# Designing a minibinder for ribosomal protein S25

The target is 30S ribosomal protein S25 from Pyrodictiaceae.

Target sequence: MSERSGHEYTAFIPESLYKRISREIRREKYVTPYMLSEKYDMTVSLAKQVLRRLEKEGIVELYAPNRRAPIYIVKEGK

Starting binder: HNALSELARAAASVRRLIGGIEEIVDAHRYLFDENDVSDRELLREERRLLRNARRAVASGDLRRIRRAKRVLKGFLHRLIERIIARHDAQQ

Backbone model:
């Protein structure tokens, strides 16, 4: 039994996990910090950082400016 | 392996989902039309699912809490898809 309840990334994300996220979200139409947080077991704060990095790299785009609940649309590689 | 710790983490996860869904609905409420049957059904479903999730957490039953987590995750996806569709229709 290798999986443990409550395991979370809080401070940083390994580059291998980041690359996996980058690849896997290309199958999605949209992504939110809550979706990343739940799927990859990270804090919402870290998920927001990951999404900002993905946006800077052109992989996602902020769909509608909503300061409380941002929604990102997956861009290139659809 | 601490069963109480596992329960606490699962409950916290469900509480985060509840709060996130509430925030998303509140932030995008302007996109929903209470005279639209589909929108009314979605918002009624939101209320029902959140109520059931809160009851699951209060029950202290790990299986119920994990089921609630799966249900809320599925609903979150449907909610975001509806928000995108409504926003696109306004463009």
């Amino acid at each position: 039994m290798s999986e443990r309840s409550g395991h979370e990334y809080t401070a940083f994300i390994p580059e291998s996990l980041y690359k996996r996220i980058s690849r896997e979200i290309r199958r999605e139409k949209y992504v939110t910090p809550y979706m990343l947080s739940e799927k990859y077991d990270m804090t919402v704060s870290l998920a927001k950082q990951v999404l900002r990095r993905l946006e800077k790299e052109g992989i996602v785009e902020l769909y509608a400016p909503n300061r409380r609940a941002p929604i990102y649309i997956v861009k290139e590689g659809k | 392996h601490n069963a109480l710790s596992e329960l606490a983490r699962a409950a916290a996860s469900v509480r985060r989902l509840i709060g996130g869904i509430e925030e998303i609905v509140d932030a995008h409420r302007y996109l929903f039309d209470e005279n639209d049957v589909s929108d009314r059904e979605l918002l009624r479903e939101e209320r029902r699912l959140l109520r059931n999730a809160r009851r699951a957490v209060a029950s202290g039953d790990l299986r119920r809490i994990r089921r609630a987590k799966r249900v809320l995750k599925g609903f979150l996806h449907r909610l975001i898809e509806r928000i995108i569709a409504r926003h696109d229709a306004q463009q």

All structures and binding changes here are computed predictions, not measurements.

## Design 1

Problem: For predicted binding, is the binder substitution Arg9Thr an improvement or a regression?

Solution: Neither; it performs on par. Position 9, in the binder's first helix, makes no lasting target contact with either side chain. The starting binder remains the baseline.

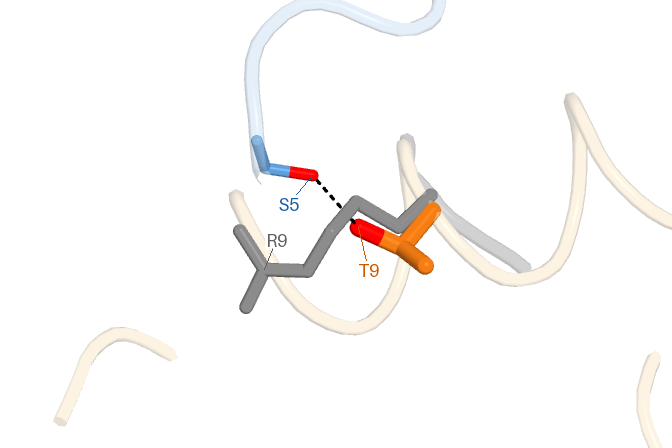
Arg9Thr near target Ser5, with the old binder overlaid on the new pose: old side chain gray, new orange, target residues blue. Dashes in these pictures mark polar contacts in a single prediction; some don't hold up in repeat predictions, and the text doesn't count them.

## Design 2

Problem: Does His77Phe compromise predicted binding?

Solution: No, it is intact. In the binder's third helix, His77 rests against target Met35, while Phe77 meets target Tyr30 instead, adding a backbone hydrogen bond. The trade appears even, and the baseline stays.

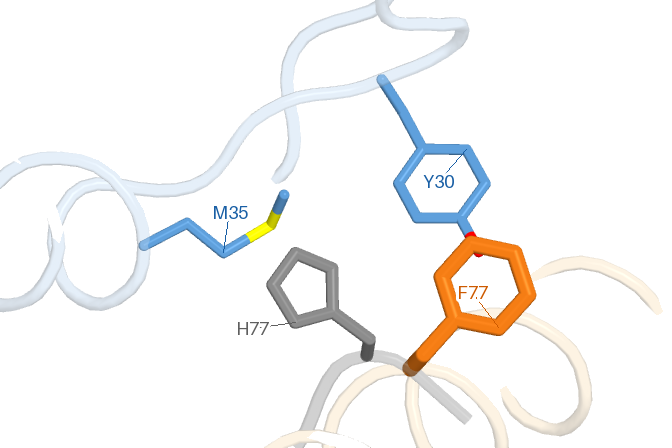
His77Phe with target Tyr30 and Met35.

## Design 3

Problem: Is Asp88Glu predicted to help or hinder binding?

Solution: Neither, really. Near the end of the third helix, the longer acid still hydrogen-bonds to target Tyr63, though a backbone hydrogen bond goes. Asp88 stays.

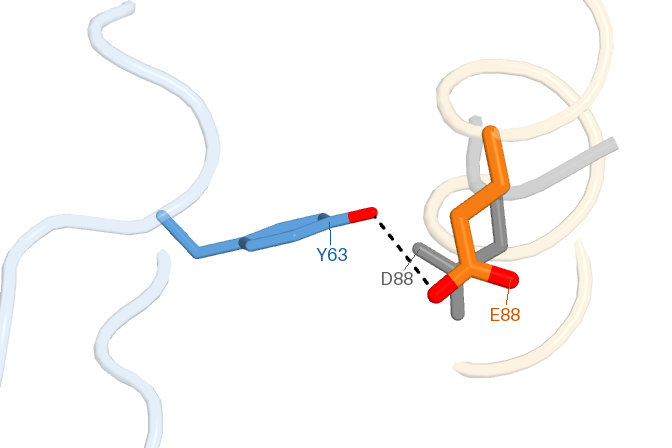
Asp88Glu with target Tyr63.

## Design 4

Problem: Would Arg9His + Glu23Gln + Lys69Tyr + Leu76Lys tighten or loosen the modelled grip?

Solution: Loosen it greatly, and the set is dropped. No reliable complex emerges, so the new contacts are unknown. Possible causes include removing the charges that pair binder Glu23 with target Arg68 and binder Lys69 with target Glu38, or placing a charge beside the target's nonpolar Met35.

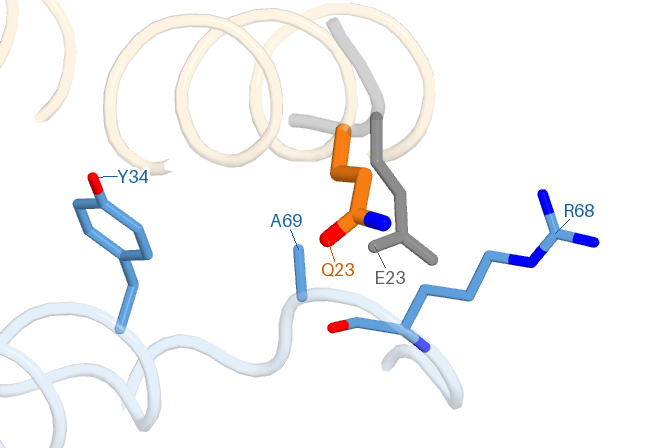
Glu23Gln with target Tyr34, Arg68 and Ala69.

## Design 5

Problem: Is Glu6Ser + Ile24Lys + Ala27Ile + Ile84Val a predicted improvement or regression?

Solution: A large regression, with no trustworthy binding pose. In the baseline, which stays, Ile24 touches target Ala69, Ala27 lies by target Asn66, and Ile84 meets target Tyr30 and Tyr63. Added charge, crowding or lost packing could each be responsible.

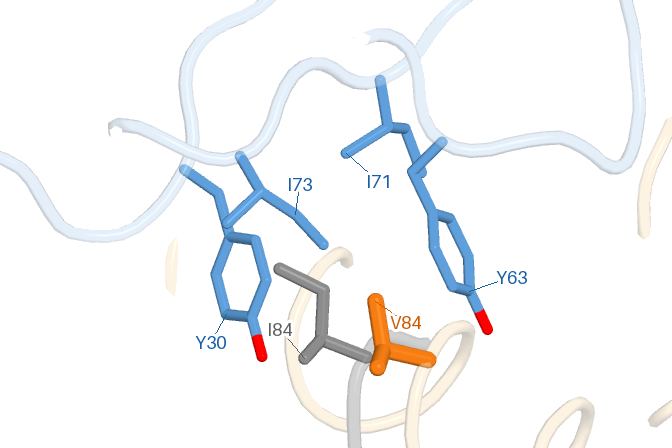
Ile84Val with target Tyr30, Tyr63, Ile71 and Ile73.

## Design 6

Problem: Does Ile80Val compromise modelled binding?

Solution: It doesn't; it strengthens it. Valine keeps this third-helix position's contacts with target Tyr30, Thr32 and Ile71 and adds Met35, while binder His28 now reaches target Ile71. The smaller side chain may let the helices settle closer to the target. This becomes the baseline.

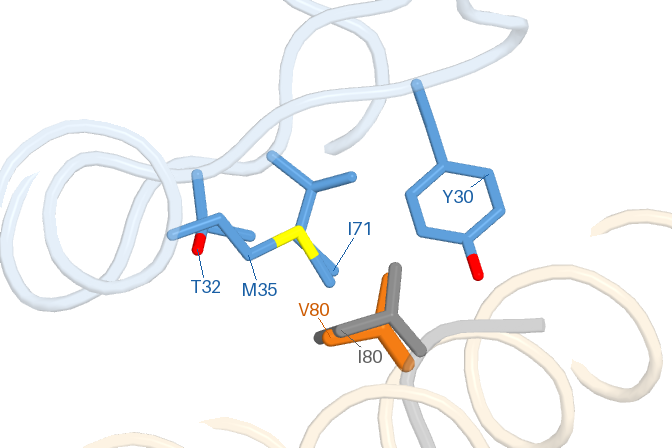
Ile80Val with target Tyr30, Thr32, Met35 and Ile71.

## Design 7

Problem: What is the predicted verdict on Leu17Trp: help, hindrance or neither?

Solution: A hindrance. In the first helix, tryptophan lies against target Glu38 just as leucine does, and binder Val80 loses target Met35. In these surroundings, the bulky ring may disturb the fit without gaining a partner. Leu17 stays.

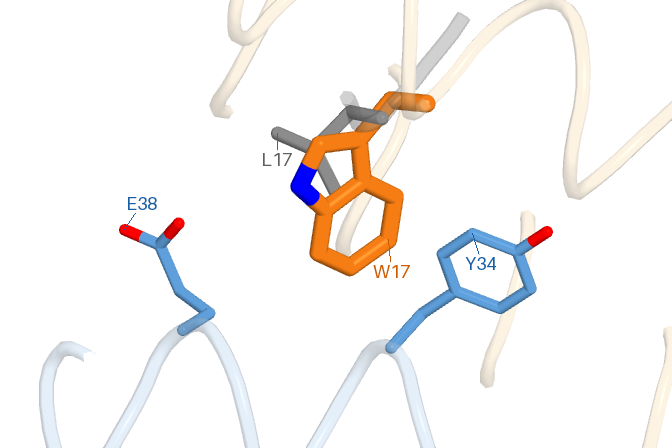
Leu17Trp with target Tyr34 and Glu38.

## Design 8

Problem: Is Gly20Val + Glu23Ala + Lys69Thr + His77Ile expected to tighten or loosen the grip?

Solution: Loosen it sharply; the binder cannot be placed with confidence. The set removes the groups that bond to target Tyr34, Arg68, Glu38 and Tyr30, and adds bulk where binder Gly20 grazes target Tyr34. Any of these could matter. The baseline holds.

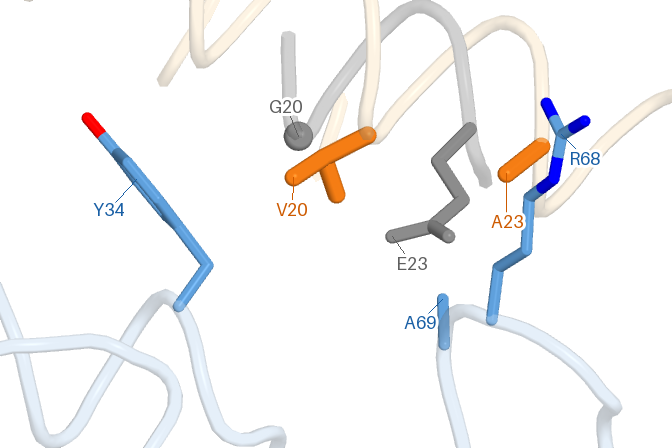
Glu23Ala and Gly20Val with target Tyr34, Arg68 and Ala69.

## Design 9

Problem: For computed binding, is Arg16Ile an improvement or a regression?

Solution: An improvement, and the new baseline. This first-helix position gives up a salt bridge with target Glu38 for light contact with target Tyr34, Ser37 and Val44. Such faint contacts hardly explain the gain, though a compact nonpolar residue may suit this patch, and binder Lys69 still pairs with Glu38.

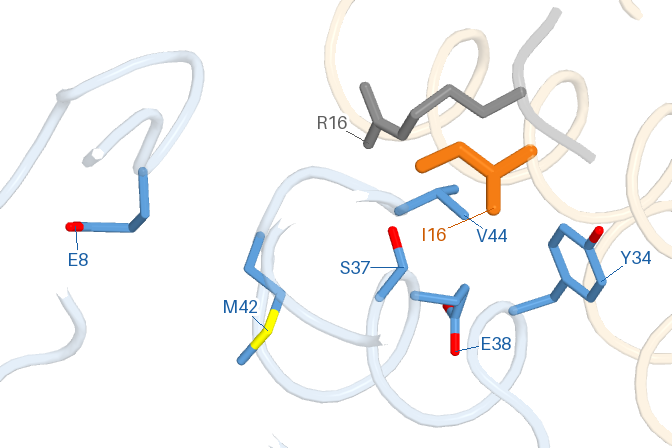
Arg16Ile with target Glu8, Tyr34, Ser37, Glu38, Met42 and Val44.

## Design 10

Problem: Does Ile16Gln + Lys69Arg + Val80Ile + Glu81Val compromise predicted binding?

Solution: Yes, severely, so it is set aside. Gln16 hydrogen-bonds to target Ser37 and Arg69 keeps the bridge to target Glu38, but Ile80 loses target Met35 and Val81 loses a hydrogen bond to target Tyr30. Replacing both earlier beneficial residues may contribute, though no single cause is isolated.

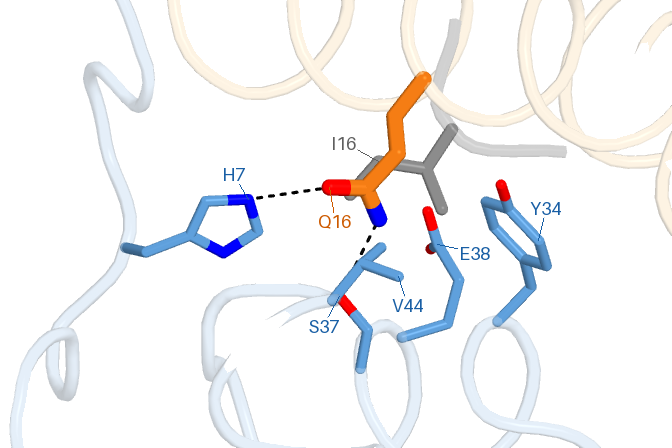
Ile16Gln with target His7, Tyr34, Ser37, Glu38 and Val44.

## Design 11

Problem: Is Leu17Trp + Tyr30Pro + Leu76His + Ile83Val a help or a hindrance to modelled binding?

Solution: A help, and all four are carried forward. Trp17 now spans target Tyr34, Met35 and Glu38. In the third helix, His76 keeps target Met35 and adds a hydrogen bond to target Thr32, while Val83 retains target Ile71. Binder position 30 stays off the interface, and binder Glu23 gains a salt bridge with target Lys48.

Since Leu17Trp alone hurts in Design 7, its effect may depend on its neighbours. No one substitution can take the credit.

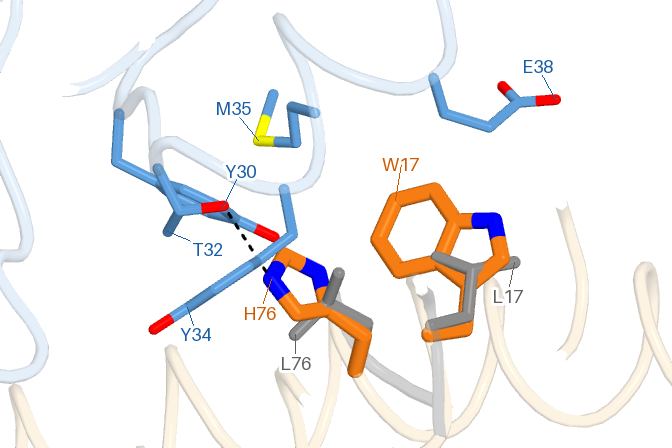
Leu76His and Leu17Trp with target Tyr30, Thr32, Tyr34, Met35 and Glu38.

## Design 12

Problem: Would Ser13Asn tighten or loosen the predicted grip?

Solution: Loosen it. Ser13, in the first helix, hydrogen-bonds to target Glu38, which asparagine only brushes. Binder Ile16 also loses target His7 and Ser37, and a new bridge from binder Lys73 to Glu38 does not compensate. The short hydroxyl seems the better fit, and it stays.

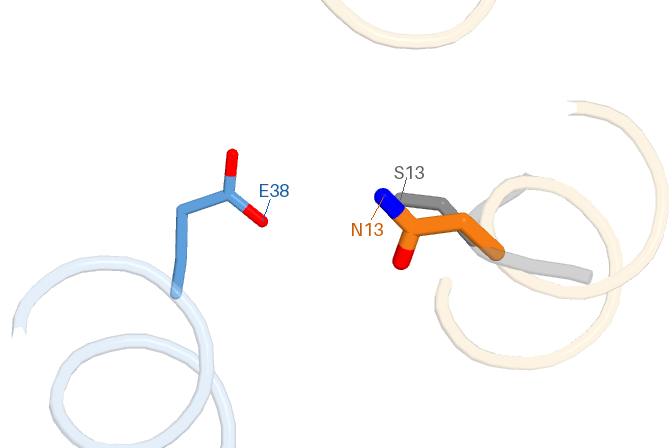
Ser13Asn with target Glu38, the old binder overlaid on the new pose.

## Design 13

Problem: Does Glu6Ala improve on the baseline's predicted binding or fall behind?

Solution: Neither; they are about level. Both residues sit clear of the target, early in the first helix. Glu6 is kept.

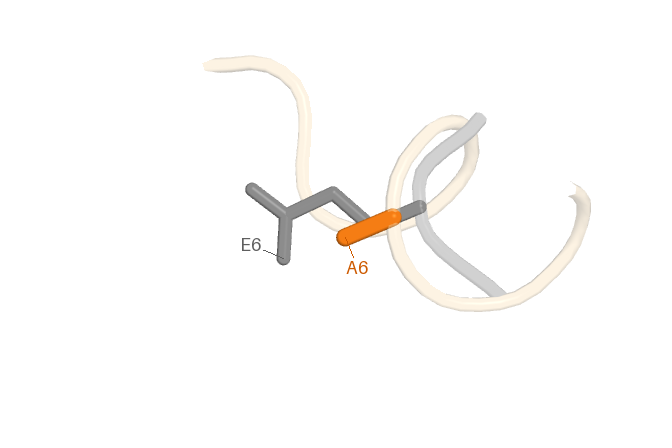
Glu6Ala, with no target residue close enough to draw.

## Design 14

Problem: Does Glu23Asp compromise computed binding?

Solution: No, it holds up. The shorter acid keeps the hydrogen bond to target Tyr34 but loses the Lys48 salt bridge and the packing against target Tyr34, Arg68 and Ala69. Those extras appear dispensable. The baseline is unchanged.

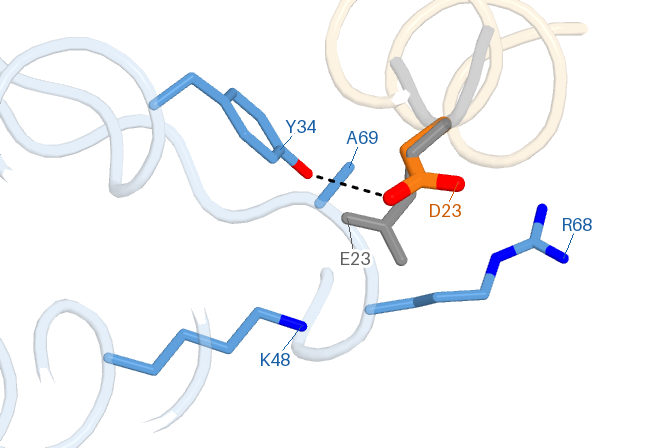
Glu23Asp with target Tyr34, Lys48, Arg68 and Ala69.

## Design 15

Problem: Is Trp17Met + Gly20Met + Ala27His + Asp88Ser predicted to help or hinder?

Solution: To hinder, heavily, and it is discarded. Met17 keeps only target Tyr34, while Met20 reaches target Tyr34, Val44 and Ala69. His27 trades target Asn66 and Arg68 for a hydrogen bond to the Pro65 backbone, and Ser88 still bonds to target Tyr63. Binder Ile16 loses target His7, Tyr34 and Ser37, suggesting that new bulk displaces the first helix.

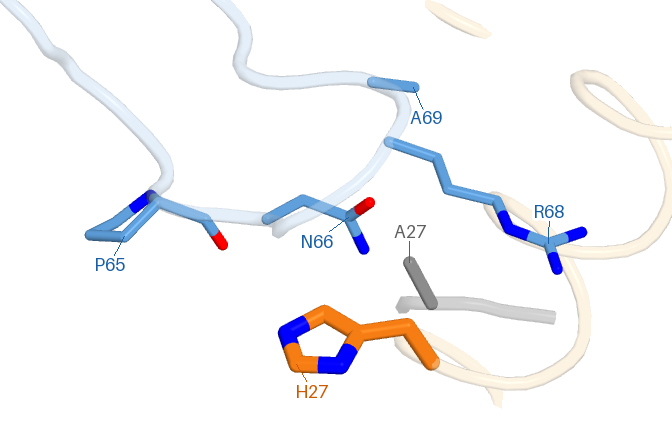
Ala27His with target Pro65, Asn66, Arg68 and Ala69.

## Design 16

Problem: Would His87Glu tighten or loosen the modelled grip?

Solution: Neither, likely. Both side chains lie against target Tyr63 and Ala64, so this spot late in the third helix seems tolerant of charge. His87 stays.

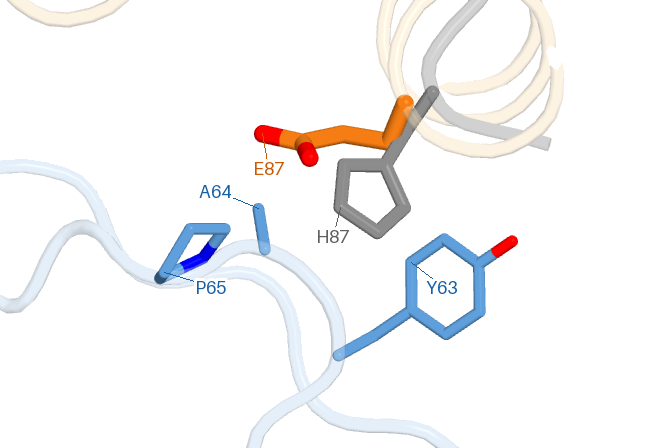
His87Glu with target Tyr63, Ala64 and Pro65.

## Design 17

Problem: Is Asp88Pro an improvement or a regression in predicted binding?

Solution: Neither. Proline loses the hydrogen bond to target Tyr63, but binder Ile84 gains a backbone hydrogen bond to it. So near the chain's end, a helix breaker probably costs little. The baseline stands.

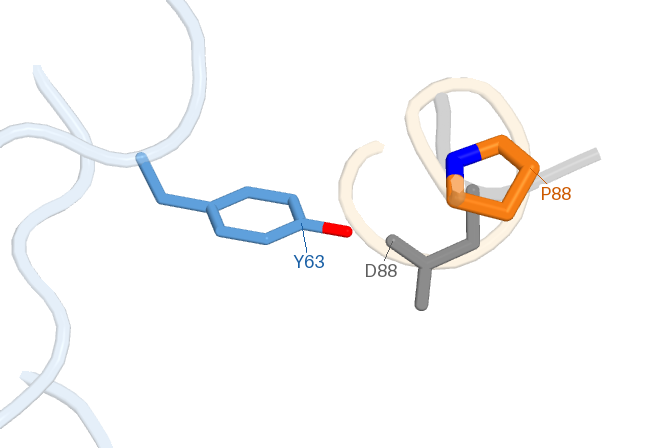
Asp88Pro with target Tyr63.

## Design 18

Problem: Does Glu23Ala + Ile24Met + Ala27Gln + His28Phe compromise predicted binding?

Solution: Yes, badly, and it is not kept. Ala23 loses the bonds to target Tyr34 and Lys48, and Met24 shifts from Tyr34 to target Ala69 and Ile71. Gln27 loses the backbone hydrogen bond to target Asn66. Phe28 meets target Ala64 and Ile71 but gives up a hydrogen bond to the Ala69 backbone. The new packing apparently cannot replace these polar links.

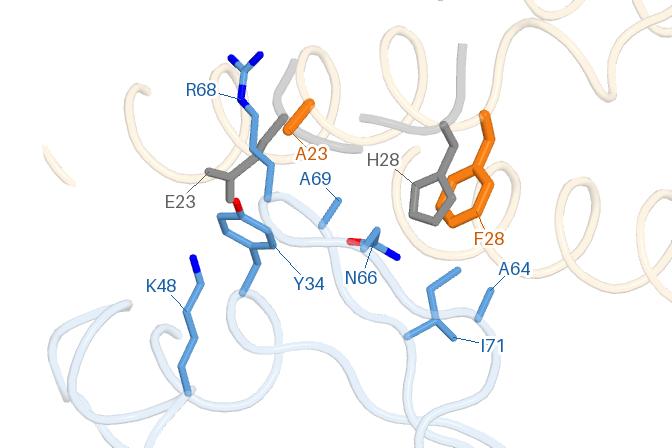
Glu23Ala and His28Phe with target Tyr34, Lys48, Ala64, Asn66, Arg68, Ala69 and Ile71.

## What this target wants

The best binder is Design 11, carrying Arg16Ile + Leu17Trp + Tyr30Pro + Leu76His + Ile80Val + Ile83Val. It is predicted to bind far better than the start, with a confidently modelled interface.

Final binder: HNALSELARAAASVRIWIGGIEEIVDAHRPLFDENDVSDRELLREERRLLRNARRAVASGDLRRIRRAKRVLKGFHHRLVERVIARHDAQQ

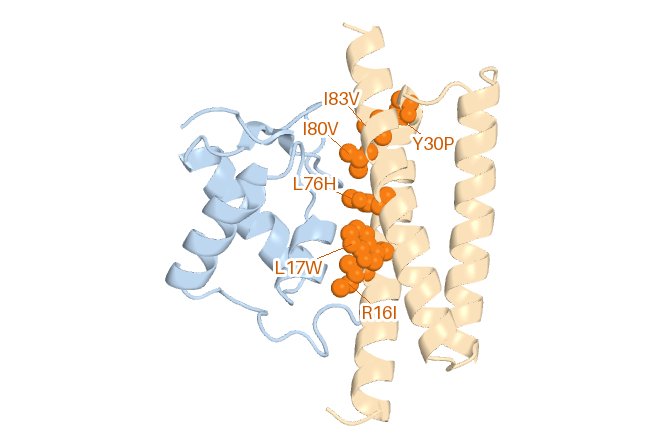
The final complex, with the target pale blue, the binder pale orange and the side chains changed from the start as orange spheres.

In the binder's first helix, the predictions favor a small hydroxyl at 13 for target Glu38 and a compact nonpolar residue at 16 beside target Tyr34 and Ser37. Trp17 covers target Tyr34, Met35 and Glu38, but succeeds only alongside other substitutions. Either acid at 23 can hydrogen-bond to target Tyr34, while binder Asp26, Ala27 and His28 hold the target loop from Asn66 to Ala69.

In the third helix, they favor valine over isoleucine at 80, against target Tyr30 and Ile71. The best design also pairs Lys69 with target Glu38, His76 with target Thr32 and Met35, Val83 with target Ile71, and Ile84 with target Tyr63. Binder positions 6, 9, 77, 87 and 88 tolerate the single substitutions tried.

The predictions argue against asparagine at 13. They also caution against enlarging Gly20 or Ala27, removing the acid at 23, or replacing Lys69, although these appear only in sets that fare far worse, so their individual costs remain uncertain.